Student: How does an antibody grip a surface crowded with carboxylates, with a few arginines and hydrophobic side chains among them? That is the problem at this site on a DNA-binding helix-turn-helix protein from Leptospira.

The target sequence is: MDITALEKKLVHIIKEERIYLDEDIRLPDVSEELGISVHQLSFFLNNHLGMNFNNYINRFRVEEAKSMLINDPSRSVVSVGIAVGFNSNSSFYKAFLKETGMSPKQFRETQTKVIHFQSSPSPTTDVPSETKLSL

The starting antibody Fv is: VH: EVQLVQSGAEVKKPGESLKISCKGSGYTSRFYYIGWVRQMPGEGLEWLGIINHVSSRTKYSPSFQGQVTISVDKSINTAYLHWSSLKASDTAMYFCARRDIGRPEGGESTSWFDPWGQGTLVTVSS VL: EIQMTQSPSTLSASVGDRVTITCRASQSVNLFLAWYQQKPGKAPKLLIYKTSNLHSGVPSRFSASGSGTEFTLTISGLQPDDFATYYCQQSQDETYAFGQGTKVEIK

The two are predicted to dock like this:
Amino acid sequence: MDITALEKKLVHIIKEERIYLDEDIRLPDVSEELGISVHQLSFFLNNHLGMNFNNYINRFRVEEAKSMLINDPSRSVVSVGIAVGFNSNSSFYKAFLKETGMSPKQFRETQTKVIHFQSSPSPTTDVPSETKLSL
Amino acid sequence: EVQLVQSGAEVKKPGESLKISCKGSGYTSRFYYIGWVRQMPGEGLEWLGIINHVSSRTKYSPSFQGQVTISVDKSINTAYLHWSSLKASDTAMYFCARRDIGRPEGGESTSWFDPWGQGTLVTVSS
Amino acid sequence: EIQMTQSPSTLSASVGDRVTITCRASQSVNLFLAWYQQKPGKAPKLLIYKTSNLHSGVPSRFSASGSGTEFTLTISGLQPDDFATYYCQQSQDETYAFGQGTKVEIK
């Protein structure tokens, strides 16, 4: 299995068809399109990309959400999360924080200030419940 | 224009098998779901199940058990609803409907059904 | 399983009236709710997607709102073409349950 060719094909399918927008997308749906087994795709994602399928898909969803937050500033954060394929506001916030280090609201505020002024103000952290207690 | 055309009306006896079809045309994307809906005479809409066109992954309504099978033939863009043994209580109108995965321009997550097939009337009587 | 309950089951109204149909979910469906119109002998037609967005070609007299477990469809200035049965449908999960329907009849 050519790892570089597989990754190129995977990124192409996901970005061109925008299948990350499907809140019900599953690993078999993607492996079938690639012509490989679920086990082969899972192995590739975990061993070569260091992430599971959900995290991989959420990375593309968050990138789309970043664009949408900036390009439509009157649109609610909840609506943006749903639009890019998240099933819940909680999962959207969690994925967004993981990928960007801040909440969607904070991200929009930071980007709006940067666009308008040459210097950025100190960002504030406004993170919905993110206490991690698991070991 | 995306269209769904269903197979014609059926008159069957209890215990017979039946397969009805839902053929799509005018597609701009190969990534979509087909759902099936039942409407018994004079009653509301009931969800039966959904199939992913690419993977054939299905999810059935909990309200019925393996009495019907949803399938696809990708080569002719056709989804099927299949009964191995019909019952009189299967008498109903059956609709198929399409859920797209993102639209080409400015697409967002879609979790609604448009378009719908015209319906297939299935009559099961002794 | 998420259950959807519509009220009223039947509604009598005159042309020009403002009518409101409610849909309640047994558990939160967030914003994953659609409204369909169905006329006798015809397939359902999408009216509203994602709680409040009008589908292309739907007249502006239709509006909808809600979130979580409570949703409404409003027709302002009822027209003869609007006498039909209306269904809500959740898409929070893959059971896609419908409400039982609301028939809007001429008074």
């Amino acid at each position: 299995m050519d790892i570089t060719a597989l990754e190129k094909k995977l990124v192409h399918i996901i970005k061109e068809e925008r299948i990350y927008l499907d809140e019900d997308i599953r690993l078999p749906d993607v492996s079938e399109e690639l012509g490989i087994s679920v086990h082969q795709l899972s192995f590739f994602l975990n061993n070569h990309l260091g992430m599971n399928f959900n995290n991989y898909i959420n990375r593309f969803r968050v990138e789309e959400a970043k664009s949408m937050l900036i390009n439509d500033p009157s649109r609610s954060v909840v609506s943006v999360g749903i639009a890019v394929g998240f099933n819940s506001n909680s999962s959207f916030y969690k994925a967004f924080l993981k990928e960007t280090g801040m909440s969607p609201k904070q991200f929009r505020e930071t980007q709006t200030k940067v666009i308008h002024f040459q210097s950025s103000p100190s960002p504030t952290t406004d993170v919905p419940s993110e206490t991690k207690l698991s070991l | 224009e995306v269209q769904l055309v269903q197979s014609g009306a059926e008159v069957k006896k209890p215990g017979e098998s039946l397969k009805i079809s839902c053929k799509g045309s005018g597609y701009t994307s190969r990534f979509y779901y087909i759902g099936w809906v039942r409407q018994m005479p004079g009653e509301g809409l009931e969800w039966l199940g959904i199939i992913n066109h690419v993977s054939s992954r299905t999810k059935y309504s909990p309200s019925f058990q393996g009495q019907v099978t949803i399938s696809v033939d990708k080569s002719i863009n056709t989804a099927y609803l299949h009964w191995s043994s019909l019952k009189a209580s299967d008498t109903a109108m059956y609709f198929c409907a399409r859920r797209d995965i993102g639209r080409p321009e400015g697409g967002e997550s879609t979790s609604w059904f448009d378009p719908w097939g015209q319906g297939t009337l299935v009559t099961v009587s002794s | 399983e998420i259950q959807m309950t519509q009220s009223p089951s039947t509604l009598s109204a005159s042309v020009g009236d403002r009518v409101t149909i409610t849909c309640r979910a047994s558990q939160s469906v967030n914003l994953f709710l659609a409204w369909y119109q169905q006329k006798p002998g015809k397939a359902p037609k999408l009216l509203i997607y994602k709680t409040s967005n009008l589908h292309s070609g739907v007249p502006s007299r239709f509006s909808a709102s809600g979130s979580g477990t409570e949703f409404t469809l409003t027709i302002s200035g009822l027209q003869p073409d609007d006498f039909a049965t209306y269904y809500c449908q959740q898409s929070q999960d893959e059971t896609y349950a419908f409400g039982q329907g609301t028939k809007v009849e001429i008074k």

Tutor: Carboxylates are costly to pull out of water, so they generally need hydrogen bonds or positive charges in return. All structures and effects here are computed predictions, with no binding measurements behind them. Numbering runs sequentially along each chain, and each candidate is compared with the template, the best design so far.

Student: What does heavy-chain Tyr33Arg do in CDR-H1?

Tutor: Predicted affinity decreases sharply. Tyrosine rests against target Asp22 and hydrogen-bonds to it. Arginine forms a salt bridge there and reaches the target's Asp24 backbone, but heavy-chain Ser109 loses its hydrogen bonds to target Leu21, Glu23 and Ala83. The new charge pair may come at the cost of unsettling CDR-H3.

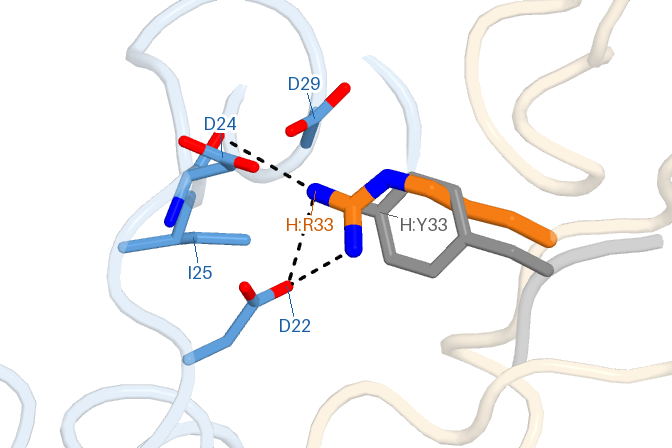
Heavy-chain Tyr33Arg, old side chain gray and new orange, with target Asp22, Asp24, Ile25 and Asp29 in blue. The close-ups each come from a single predicted structure, whose polar contacts are dashed; only those that persist from model to model count as bonds in the text.

Student: And heavy-chain Arg57Met with Gly102Arg?

Tutor: The pair is computed to be strongly unfavorable. In the template, Arg57 of CDR-H2 pairs with target Asp29 and hydrogen-bonds to the Asp24 backbone, while Gly102 of CDR-H3 grazes target Leu21. Methionine cannot supply that salt bridge, but the candidate's placement is uncertain, and neither edit can be blamed alone.

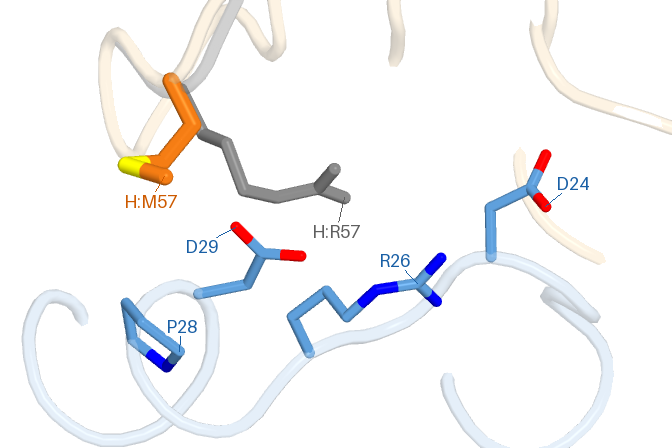
Heavy-chain Arg57Met, overlaid on the template's pose, near target Asp24, Arg26 and Asp29.

Student: What about heavy-chain Ser55Ile in CDR-H2?

Tutor: That is a large predicted loss. Serine sits against target Asp29 and hydrogen-bonds to it. Isoleucine removes the hydroxyl and adds branched bulk, probably a poor match for a carboxylate, though no reliable pose emerges to confirm this.

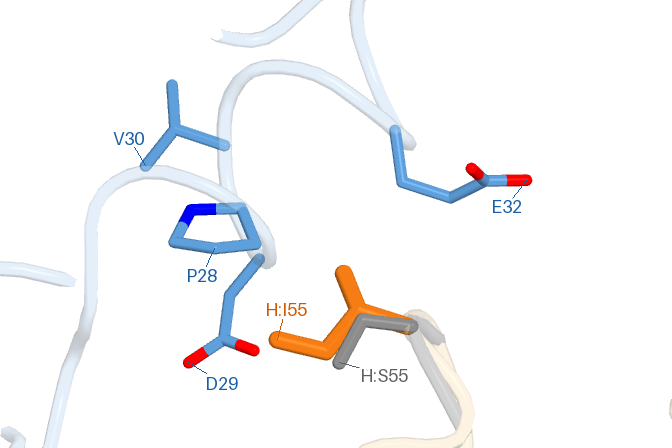
Heavy-chain Ser55Ile, overlaid on the template's pose, near target Pro28, Asp29 and Glu32.

Student: How does light-chain Asp93Asn fare in CDR-L3?

Tutor: It is expected to enhance affinity, and it enters the template. Aspartate has no stable target contact, and asparagine only brushes target Asp24 and Asn87. Elsewhere, light-chain Phe32 settles against target Glu23, and light-chain Lys50 against target Ile82. Removing a negative charge near an acidic loop plausibly eases the approach.

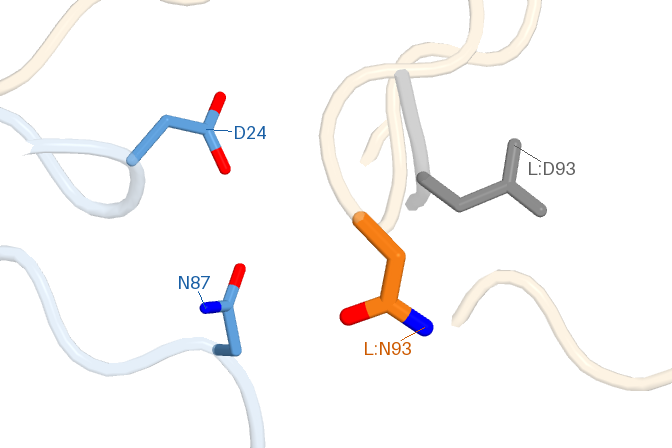
Light-chain Asp93Asn with target Asp24 and Asn87.

Student: And light-chain Ser91Lys, in the same CDR?

Tutor: Predicted affinity increases, so this edit is also kept. Serine makes no lasting contact, whereas lysine reaches target Glu23 and forms a salt bridge. Heavy-chain Ser111 gives up its hydrogen bond to that glutamate, suggesting that the charged partner is worth more.

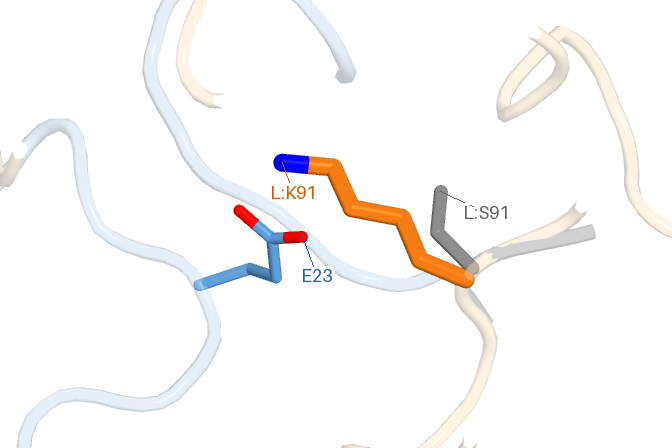
Light-chain Ser91Lys with target Glu23.

Student: What happens with heavy-chain Ser55Asp?

Tutor: It is expected to hurt considerably. Serine's packing against target Pro28 and Asp29, and its hydrogen bond to the latter, give way to carboxylate facing carboxylate. Heavy-chain Tyr33 also loses its hold on target Asp22, so the likely repulsion seems to disturb neighboring contacts.

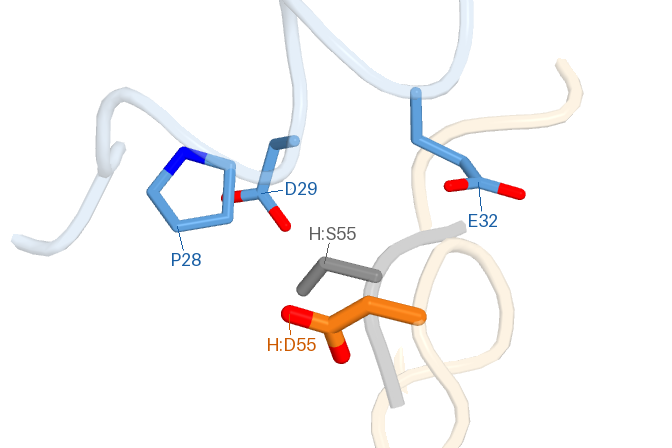
Heavy-chain Ser55Asp with target Pro28, Asp29 and Glu32.

Student: What about light-chain Tyr96Asn in CDR-L3?

Tutor: It is expected to reduce affinity. Tyrosine only skims target Asp24 in the template, and the shorter asparagine has no steady contact. Light-chain Asn30 and Glu94 actually gain hydrogen bonds to the target, so the contacts do not explain this loss.

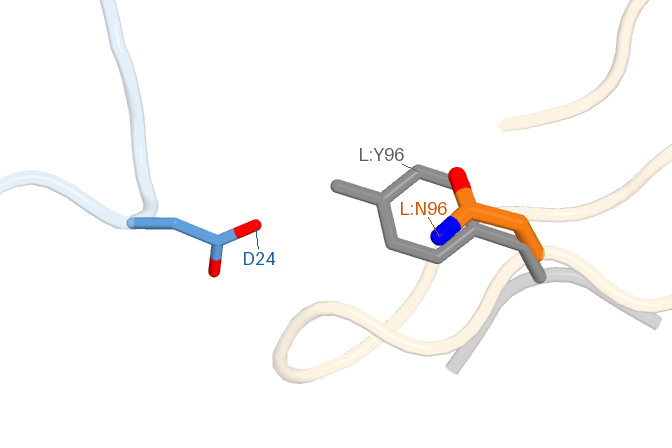
Light-chain Tyr96Asn with target Asp24.

Student: How does heavy-chain Ser55Tyr turn out?

Tutor: Predicted affinity decreases steeply. Tyrosine spreads over target Asp29, Glu32 and Glu33, hydrogen-bonding to the Asp29 backbone where serine engages the side chain. Heavy-chain Asn52 loses target Asp29, and heavy-chain Val54 loses target Glu32. Taken with isoleucine and aspartate, this suggests that the position needs a small, neutral hydrogen-bond donor.

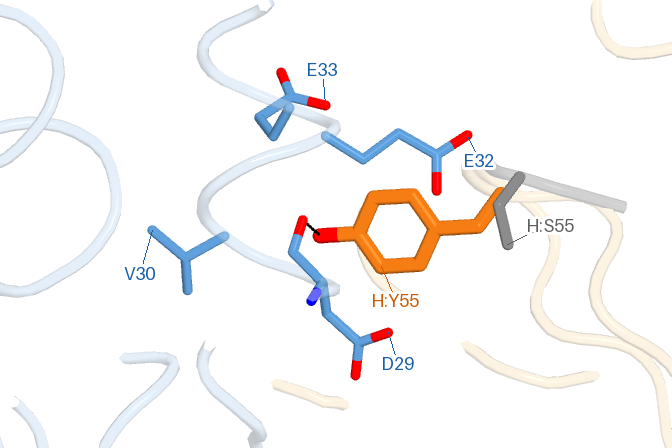
Heavy-chain Ser55Tyr, with the template overlaid on the new pose, near target Asp29, Glu32 and Glu33.

Student: And heavy-chain Pro104Asn in CDR-H3?

Tutor: Predicted affinity is essentially unchanged, and proline stays. It leans on target Glu17, while asparagine finds no consistent partner. That contact apparently contributes little.

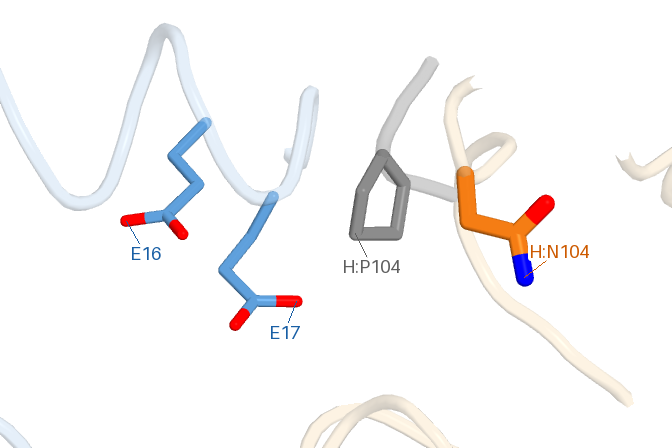
Heavy-chain Pro104Asn with target Glu16 and Glu17.

Student: What of the candidate combining heavy-chain Asn52Glu and Val54Pro in CDR-H2?

Tutor: It is computed to be highly unfavorable. Asparagine's hydrogen bond to target Asp29 is replaced by closely facing negative charges. Valine lies against target Glu32 and Glu33, whereas proline meets Asp29 and Glu32. Heavy-chain Arg30 gains salt bridges to target Glu16 and Glu17, but heavy-chain Tyr33 and Arg57 lose their hydrogen bonds to target Asp22 and Asp24, respectively. Repulsion is a plausible cause, although the edits are not separated.

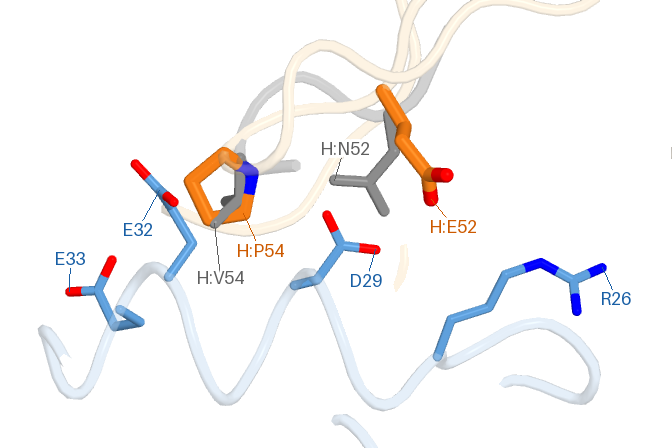
Heavy-chain Asn52Glu and Val54Pro with target Arg26, Asp29, Glu32 and Glu33.

Student: And heavy-chain Asn52Glu with Arg99Lys?

Tutor: That pair is a predicted loss. Glutamate again crowds target Asp29 with like charge. In CDR-H3, arginine bridges target Asp22, Glu23 and Asp24, while lysine, lacking the broad guanidinium group, misses Glu23. Either edit could be responsible, and a hydrogen bond gained between light-chain Tyr96 and target Asp24 does not compensate.

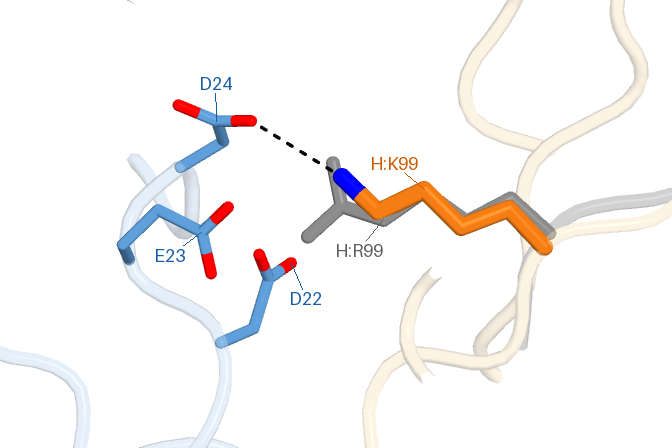
Heavy-chain Arg99Lys with target Asp22, Glu23 and Asp24.

Student: What does heavy-chain Pro104Trp do?

Tutor: It is computed to be about neutral, so the template stands. Tryptophan trades proline's contact with target Glu17 for one with Met68. Since asparagine is also tolerated, this position seems permissive.

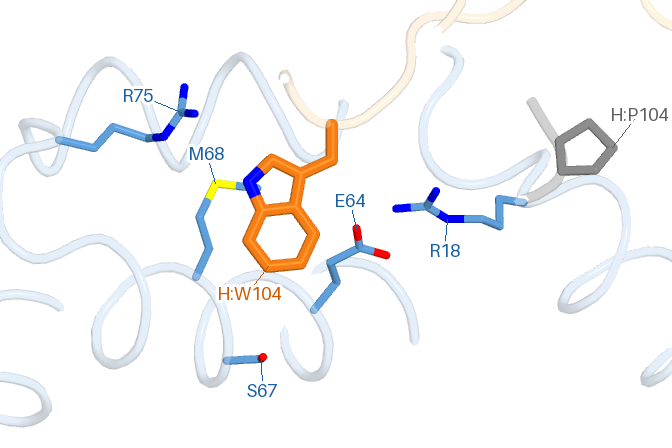
Heavy-chain Pro104Trp, with the template overlaid on the new pose, near target Arg18, Met68 and Arg75.

Student: How about light-chain Glu94Arg in CDR-L3?

Tutor: Predicted affinity holds roughly level, and the edit is not kept. Glutamate pairs with target Arg26 but lies near Asp24. Arginine reverses this, pairing with target Asp24 while lying near Arg26, and adds a hydrogen bond to the Glu23 backbone. Either charge meets both attraction and repulsion, which may explain the tie.

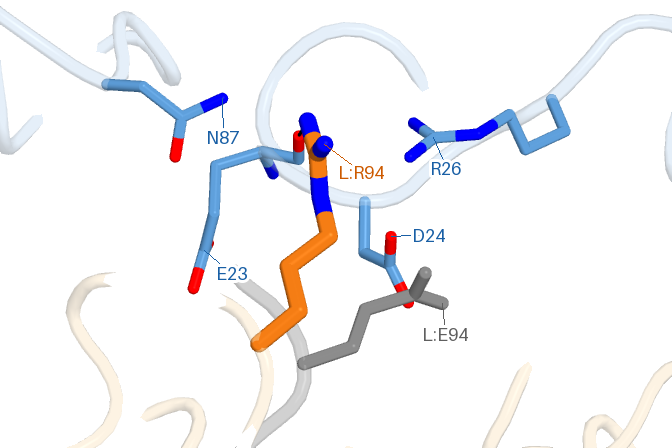
Light-chain Glu94Arg with target Glu23, Asp24 and Arg26.

Student: And heavy-chain Arg99Tyr?

Tutor: It is expected to reduce affinity. Arginine's salt bridges to target Asp22, Glu23 and Asp24 become glancing contacts. Light-chain Lys91 picks up target Asp24, but that apparently cannot replace a positive charge serving the whole acidic cluster.

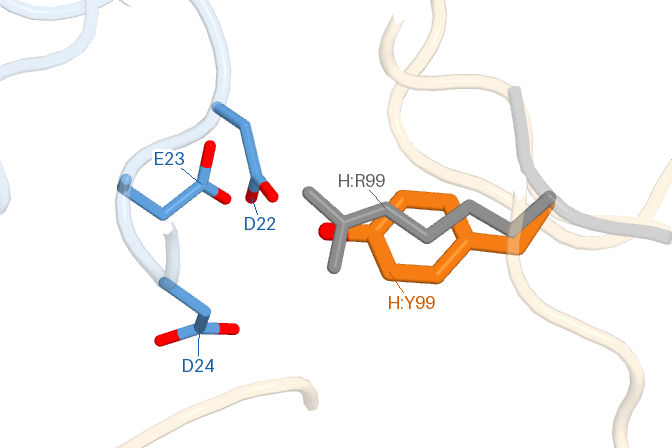
Heavy-chain Arg99Tyr with target Asp22, Glu23 and Asp24.

Student: What about heavy-chain Val54Pro with Trp112Gly?

Tutor: Together they give a predicted gain and join the template. Proline rests on target Asp29 and Glu33, where valine touches Glu32 and Glu33. Neither residue at CDR-H3 position 112 steadily contacts the target, yet heavy-chain Arg103 and Ser109 now meet target Leu21, and heavy-chain Ser111 regains its hydrogen bond to target Glu23. Proline may stiffen CDR-H2, or glycine may let CDR-H3 resettle, but neither can be credited alone.

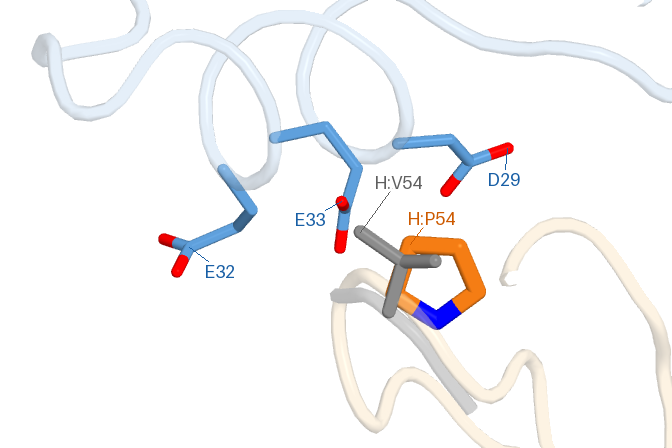
Heavy-chain Val54Pro with target Asp29, Glu32 and Glu33.

Student: Which design comes out best overall?

Tutor: The one carrying light-chain Asp93Asn and Ser91Lys with heavy-chain Val54Pro and Trp112Gly. Its predicted affinity is far above that of the start, and its interface is modelled with confidence.

Its sequence is: VH: EVQLVQSGAEVKKPGESLKISCKGSGYTSRFYYIGWVRQMPGEGLEWLGIINHPSSRTKYSPSFQGQVTISVDKSINTAYLHWSSLKASDTAMYFCARRDIGRPEGGESTSGFDPWGQGTLVTVSS VL: EIQMTQSPSTLSASVGDRVTITCRASQSVNLFLAWYQQKPGKAPKLLIYKTSNLHSGVPSRFSASGSGTEFTLTISGLQPDDFATYYCQQKQNETYAFGQGTKVEIK

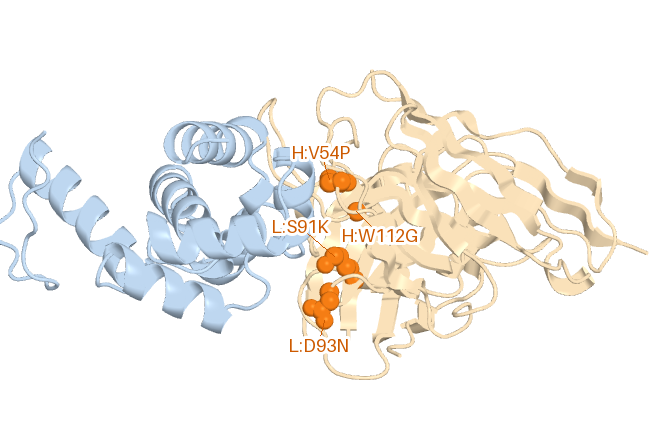
The whole final complex, target pale blue and binder pale orange, with side chains that differ from the start as orange spheres.

Student: So what does this target want from a binder?

Tutor: The predictions favor well-placed positive charge at the target's Asp22 to Asp24 loop: arginine at heavy-chain 99 and lysine at light-chain 91, with neutral asparagine at light-chain 93 and tyrosines retained at heavy-chain 33 and light-chain 96. Around target Asp29, they favor compact neutral donors, heavy-chain Ser55 and probably Asn52, beside the salt bridge from heavy-chain Arg57. Heavy-chain Pro54 and Gly112 are favored as a pair.

Hydrophobic contact comes from heavy-chain Phe31 on target Ile13 and Ile19, and from light-chain Leu31 and Phe32 on target Ile82, though no edit tests these. Heavy-chain 104 and light-chain 94 appear tolerant.

The predictions argue against acids facing target Asp29, bulk at heavy-chain 55, and removing the charge at heavy-chain 99. Even on this acidic surface, they do not favor a new salt bridge that costs the surrounding hydrogen bonds.